Q: What is the target, and where does the binder sit?

A: The target is GrpE from Francisellaceae, a nucleotide exchange factor for the chaperone DnaK. The site is a helical surface with a largely hydrophobic middle and charged residues along its edge.

Q: Here is the target sequence: MDKEEKNQVEDKNLDTERETEQNSSSRAIHELSIEEQLERSKDTIKELEETCDAMKEEALRAKAEAENVRKRAERDVQNARKFGIERFAKELLPVMDSIEQALKYEVKLEESITMKNGVELTAKVLEDVLKKNGLEEVDPTGEKFDPNMHEAMAMIPNPELENDIVFEVFQKGYLLNGRVIRAAKVIVVKN

And here is the starting minibinder, 64 residues long: GPELRRLLRLAPRDPRAALRVFAGIVDGEIDDPDDQRDAFDALAQFVKEDPAGFIRIARRMANR

Folding the sequences together gives this model.
Amino acid sequence: MDKEEKNQVEDKNLDTERETEQNSSSRAIHELSIEEQLERSKDTIKELEETCDAMKEEALRAKAEAENVRKRAERDVQNARKFGIERFAKELLPVMDSIEQALKYEVKLEESITMKNGVELTAKVLEDVLKKNGLEEVDPTGEKFDPNMHEAMAMIPNPELENDIVFEVFQKGYLLNGRVIRAAKVIVVKN
Amino acid sequence: GPELRRLLRLAPRDPRAALRVFAGIVDGEIDDPDDQRDAFDALAQFVKEDPAGFIRIARRMANR
Repeated sequence: MDKEEKNQVEDKNLDTERETEQNSSSRAIHELSIEEQLERSKDTIKELEETCDAMKEEALRAKAEAENVRKRAERDVQNARKFGIERFAKELLPVMDSIEQALKYEVKLEESITMKNGVELTAKVLEDVLKKNGLEEVDPTGEKFDPNMHEAMAMIPNPELENDIVFEVFQKGYLLNGRVIRAAKVIVVKN
Repeated sequence: GPELRRLLRLAPRDPRAALRVFAGIVDGEIDDPDDQRDAFDALAQFVKEDPAGFIRIARRMANR
């Protein structure tokens, strides 16, 4: 009886000591835990601020890259519009020259006049397409020779005209949106 | 669309397809820059191979 009661009292005392020790450790942990929680919160805030700053920098870089891609795409579209016709225009220039030569031929028969009018309408369709797409003629008769836009085929003396004046255009030149796709072939005055 | 792509494939060799492509350019129906480039390239090839045929196409355009 005494041994069993003593053991139960000791067990109750152990549980009480463990509970008291746990409460004391809990208070000590609580005070240290509060200070540690505050420092951890400060560290977490600092890390979040650094992450936020990194994300802001990445967002700004991504925005700048997107704008650069957009500007390049706009430039590529403009270049495709400006110069997409170039191959067609170059292949069509000999056809335009042939039509022009045919139209210089004077005709007097009614059937021939009707045919010539049909060729003139055809030429207008071709010219309208080319003009709408940025093609401009270079027909510099009476203008000063320009080596950037003209090719001298021959030089002739002509005292009635200034030196370096285009006397005659042998073949018209063409610009496509400011680019020379064919220089005008000209005869230049050289005194 | 798929009809335009078919016409663009045929236009270098087929006068009827070339006429439809040329009309599409003139009428503003082909307005995408990539499609316009492909259309002009097809017509350039047609003109290179058959310049007289292209004059007939342009004449038909003038008469419509």

How are the designs compared?

A: Each is built on the baseline, the best design so far, and judged against it. All structures and binding effects are computed predictions that await experimental testing. Substitutions are always in the binder, and residues numbered 80 or higher belong to the target.

Q: What does R59K do?

A: The predicted effect is neutral, so the baseline stays. In binder helix 4, R59 only grazes target V119 and T122, and lysine grazes just T122. The swap keeps a positive charge at a marginal contact, which probably explains why so little changes.

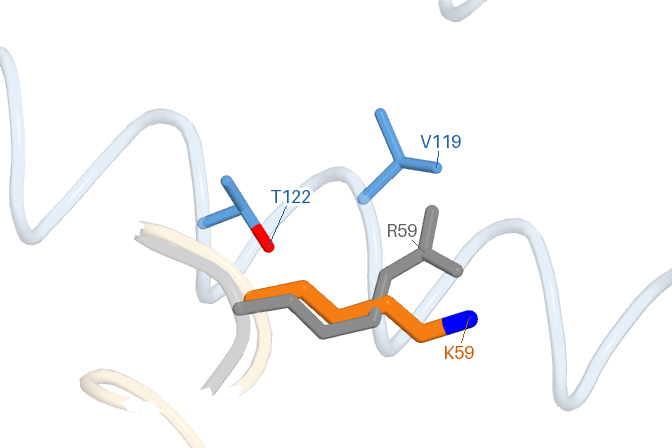
R59K beside target V119 and T122, with the old side chain gray, the new one orange and target residues blue. The close-ups each come from a single predicted structure, whose polar contacts are dashed; only those that persist from model to model count as bonds in the text.

Q: What about L7S/R37D?

A: It is predicted to diminish binding sharply. Binder L7, in helix 1, has no steady target contact, and R37, in helix 3, only brushes target G84. The variant has no reliable bound structure, and those sparse contacts do not explain the loss. Serine might weaken the binder's own fold, or the charge reversal might be unfavorable.

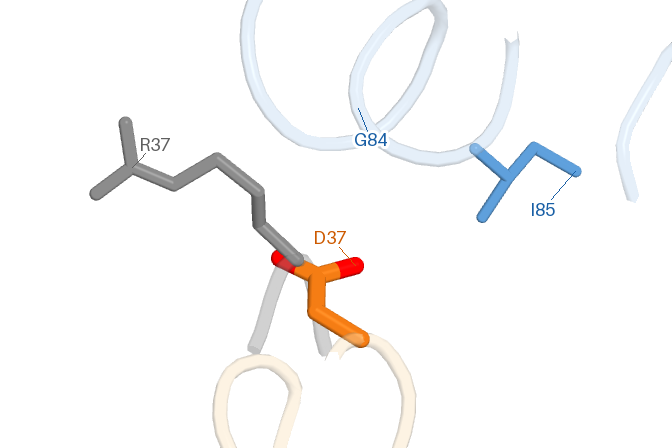
R37D with target G84 and I85.

Q: And V26A/R37D?

A: The predicted effect is strongly negative. Binder V26, in helix 2, lightly touches target V129 and K132, while the variant cannot be placed with confidence. Both designs containing R37D fare badly, which casts suspicion on the aspartate, but neither isolates it.

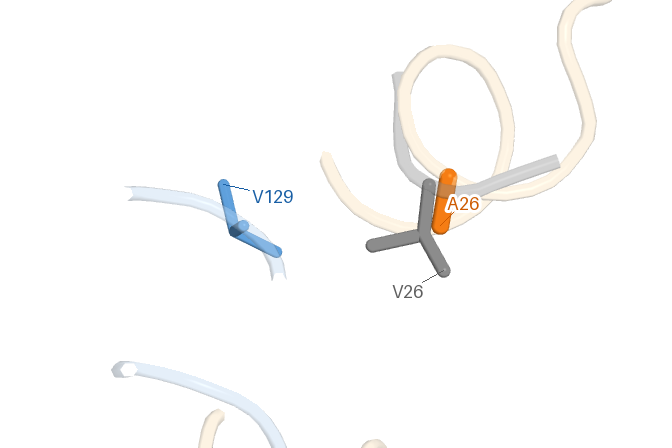
V26A laid onto the baseline's pose, with target V129.

Q: How does F40Y/A44L fare?

A: Predicted binding falls steeply. In helix 3, binder F40 rests against target G84, I85, F88 and N133, and A44 sits against R87 and F88. The variant has no dependable pose. An added hydroxyl and a bulkier side chain could each crowd this closely packed patch.

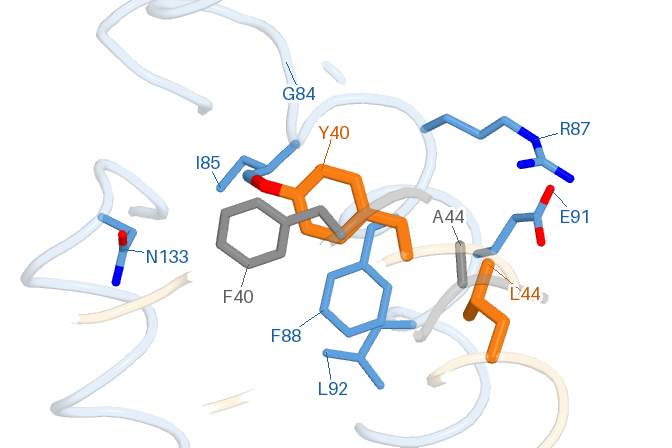
F40Y/A44L among target G84, I85, R87, F88 and N133.

Q: What happens with D41L/A62K?

A: This pair has a large negative predicted effect. Binder D41 forms a salt bridge with target R87, and A62 lies against L121. Leucine cannot make that bridge, and lysine brings a long, charged chain to a hydrophobic contact. With no trustworthy model of the new complex, either could be responsible.

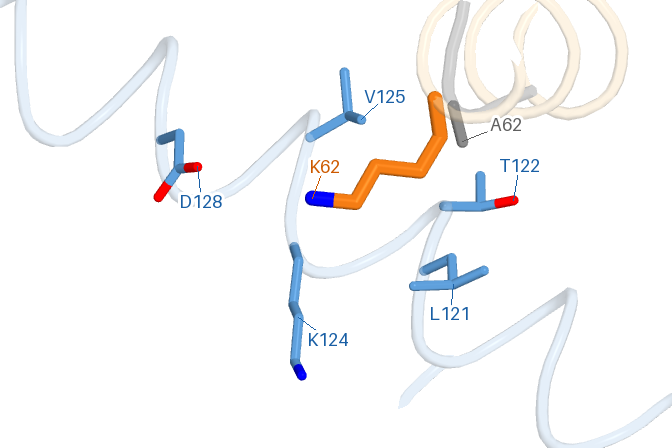
A62K laid onto the baseline's pose, near target L121, T122 and V125.

Q: What does F40Y/V47A give?

A: It is predicted to diminish binding greatly, and no clear pose emerges. Binder V47 contacts target F88 and E91, so both substitutions alter the packing around F88. Alanine would cover less of that ring, while tyrosine may bury a hydroxyl without a partner. Their separate costs are unknown.

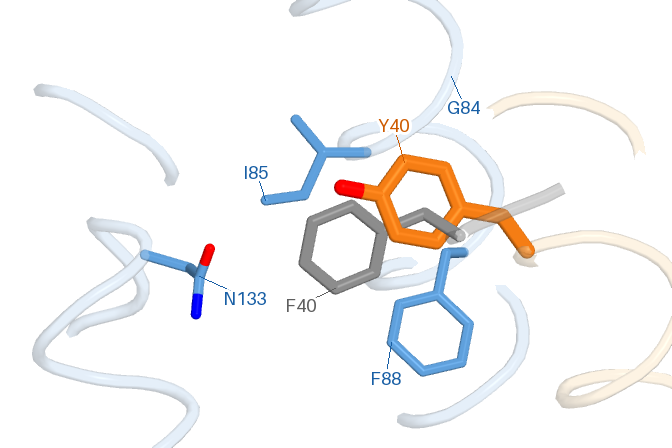
F40Y with target G84, I85, F88 and N133.

Q: How about F22M/R59E?

A: The effect on predicted binding is heavily negative. Binder F22, in helix 2, covers the hydrophobic target residues V125, L126 and V129, and the variant's placement is uncertain. Flexible methionine may replace that broad ring poorly, though reversing the charge at binder position 59 could also contribute.

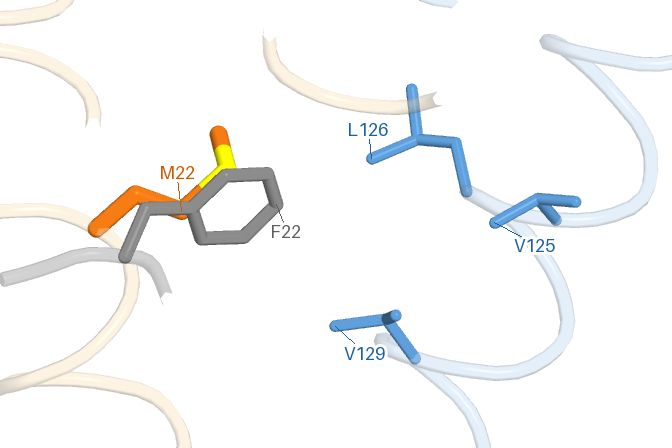
F22M with target V125, L126 and V129.

Q: And F40D/V47L?

A: Binding is predicted to be far weaker, with no convincing pose. Aspartate puts a charge where the F40 ring meets target I85 and F88, and burying it there would probably be costly. Leucine keeps binder position 47 hydrophobic but changes its shape against F88, with an effect that cannot be separated here.

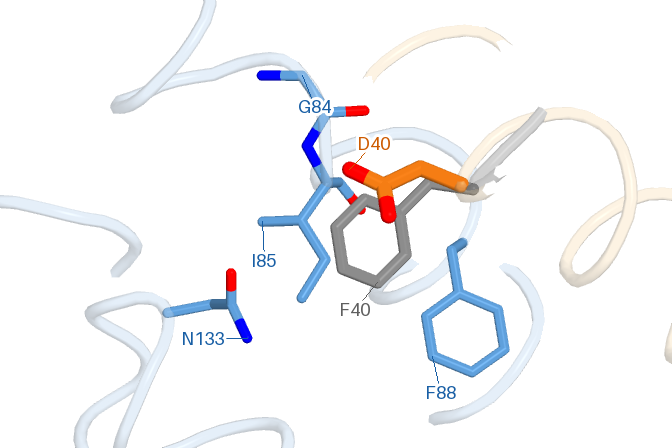
F40D laid onto the baseline's pose, with target G84, I85, F88 and N133.

Q: What comes of F22Q/F40L?

A: The prediction is strongly negative. The binder gives up two rings, one on the target's V125 patch and one on its F88 patch, and no longer settles into a reliable pose. Glutamine is polar and leucine is smaller than phenylalanine, so both patches may lose hydrophobic cover.

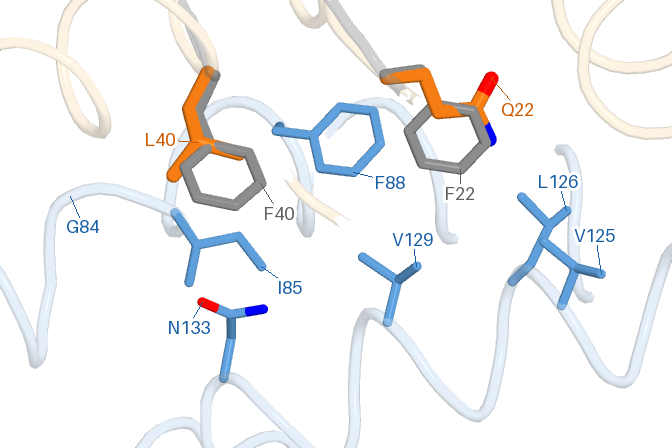
F22Q/F40L laid onto the baseline's pose, with target I85, F88, V125, L126 and V129.

Q: What does F40L do alone?

A: By itself it is predicted to diminish binding severely, leaving no well-defined complex. Hydrophobic character alone therefore seems insufficient at this position. The flat phenylalanine ring probably fits over target G84, which has no side chain, and reaches I85, F88 and N133 in a way that branched leucine cannot.

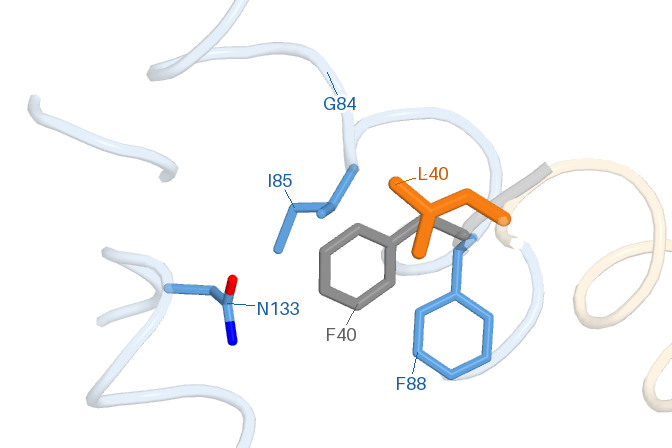
F40L with target G84, I85, F88 and N133.

Q: What about F40I/D41Y?

A: The predicted effect is very negative, and the starting design remains the baseline. The pair removes both the ring against target F88 and the salt bridge to R87, and the new contacts cannot be modelled reliably. Given the result for F40L, losing the ring may be enough to account for this.

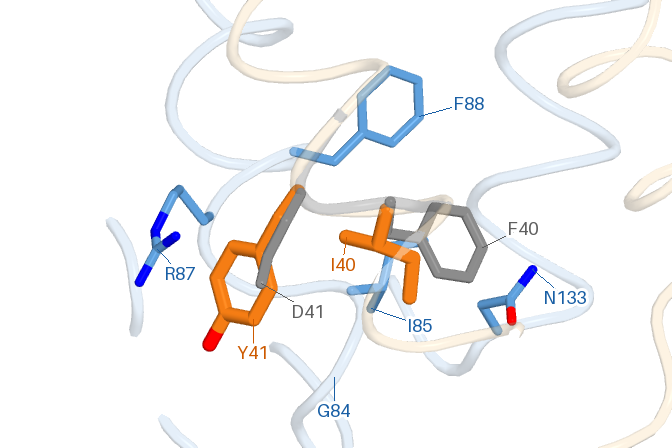
F40I/D41Y laid onto the baseline's pose, with target G84, I85, R87 and F88.

Q: How does M61V fare?

A: It is predicted to boost binding greatly, and this design becomes the baseline. Binder M61, in helix 4, only skims target V125, and valine has no steady target contact, so direct contacts do not explain the gain.

Elsewhere, binder V26 now packs against target V125, and F40 reaches V129. Binder D41 trades its salt bridge with R87 for a backbone hydrogen bond. One possibility is that the shorter valine lets the binder's helices settle differently, bringing other hydrophobic side chains closer to the target.

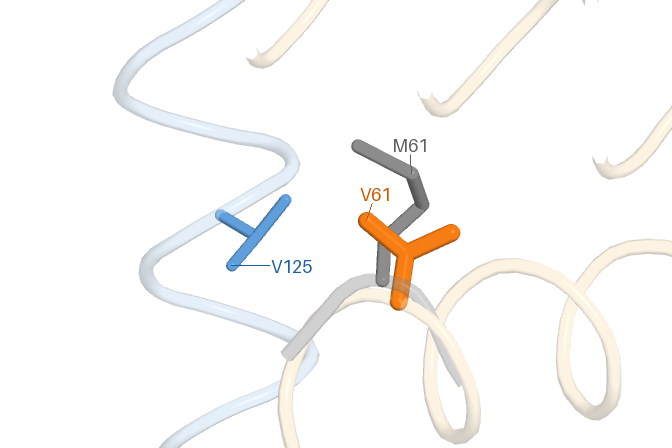
M61V with target V125.

Q: What does R37N/R59A do on that background?

A: The predicted effect is positive, and both substitutions join M61V in the baseline. Binder R37 has no steady contact in the M61V design, whereas N37 lies against target R81 and hydrogen bonds to the backbone of G84. Binder R59 grazes target M115 and T122, and alanine keeps only a light touch on T122.

Nearby, binder F40 gains packing against G84, D41 returns from the backbone hydrogen bond to its salt bridge with R87, and Q45 loses a hydrogen bond to R87. A short, neutral amide plausibly suits this positively charged stretch of the target better than arginine does, but neither substitution is tested alone.

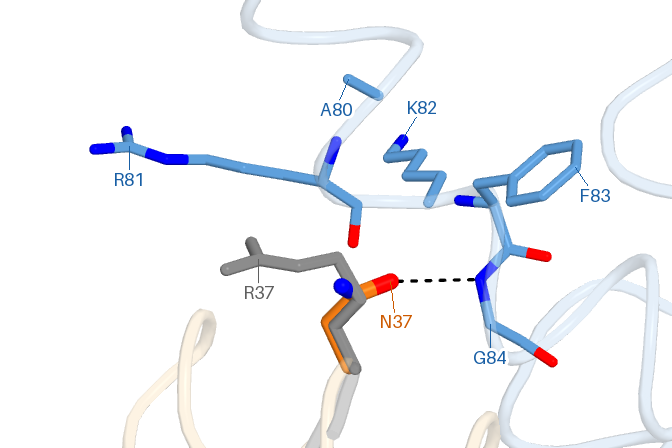
R37N beside target A80, R81, K82, F83 and G84.

Q: And D34E/N63W?

A: Predicted binding is essentially unchanged, so neither is carried forward. Binder D34 has a salt bridge with target R81, which the longer glutamate does not keep. Binder N63 brushes target G118, L121 and T122, while tryptophan packs against G118 and hydrogen bonds to its backbone. Binder Q45 also gains a hydrogen bond to R87, and V47 reaches L92. The gains and the loss may cancel, or each may matter little.

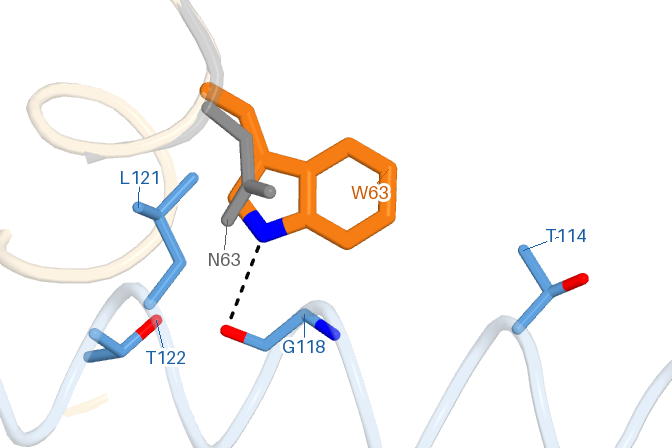
N63W with target T114, G118, L121 and T122.

Q: What happens with F22S?

A: Its predicted effect is large and negative, so F22 stays. The phenylalanine spans target V125, L126 and V129, and with serine the binder has no dependable placement. A small polar side chain presumably leaves that hydrophobic patch uncovered. This single substitution shows the position's importance in the models, consistent with the pairs containing F22M and F22Q.

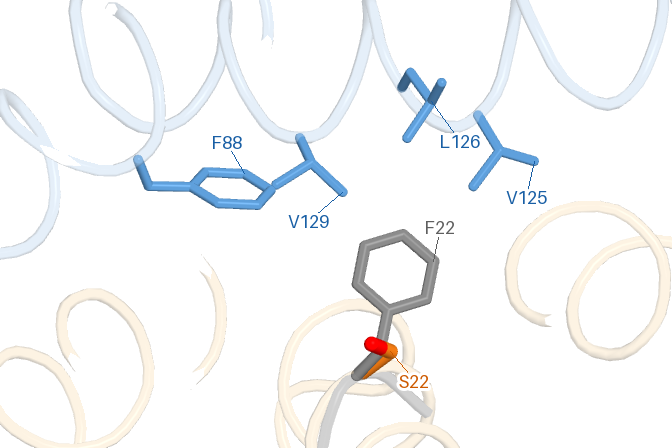
F22S laid onto the baseline's pose, with target F88, V125, L126 and V129.

Q: How about D41Y?

A: The predicted effect is neutral, and the baseline keeps D41. Tyrosine gives up the salt bridge to target R87, but packs against F83 and R87 and hydrogen bonds to R87. Binder V47 also picks up L92. These contacts may compensate for the lost charge pair. That points toward F40I as the problem in F40I/D41Y, although the backgrounds differ.

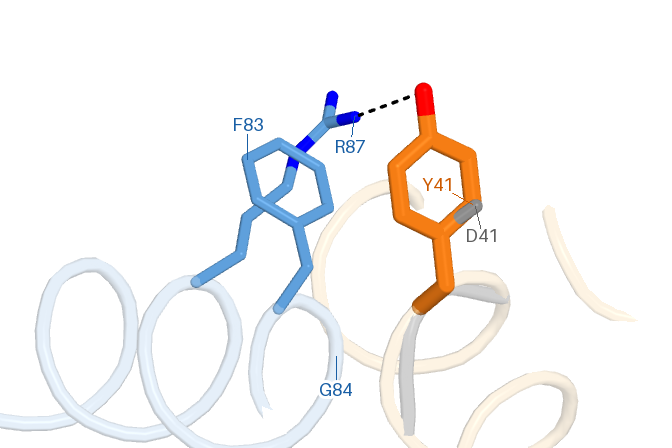
D41Y with target F83, G84 and R87.

Q: Which design is best overall?

A: The design carrying R37N/R59A/M61V, which has a confidently modelled interface and is predicted to bind far better than the start.

Its sequence is: GPELRRLLRLAPRDPRAALRVFAGIVDGEIDDPDDQNDAFDALAQFVKEDPAGFIRIAARVANR

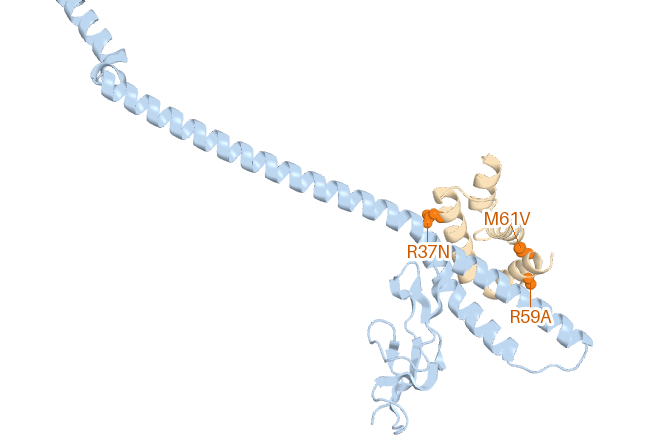
The whole final complex, with the target pale blue, the binder pale orange and the side chains of R37N/R59A/M61V as orange spheres.

Q: What does this target want from a binder?

A: The predictions favor two phenylalanine anchors: binder F22 on target V125, L126 and V129, and binder F40 on G84, I85, F88, V129 and N133. Binder L43, A44, V47 and F54 surround target F88, while I55, A58 and A62 extend the hydrophobic face, though none of these is varied alone. At binder position 61, compact valine is favored over methionine, apparently through an indirect effect.

At the edge, the predictions favor partners for the target's arginines. Binder D34 and N37 meet R81, with N37 favored together with A59, and either aspartate or tyrosine at position 41 serves R87. Extra contacts at the rim do not necessarily improve predicted binding.

Above all, the predictions argue against replacing either anchor with a smaller or more polar side chain. On the weaker evidence of paired substitutions, they also discourage aspartate at binder position 37 and bulky replacements for A44 or A62.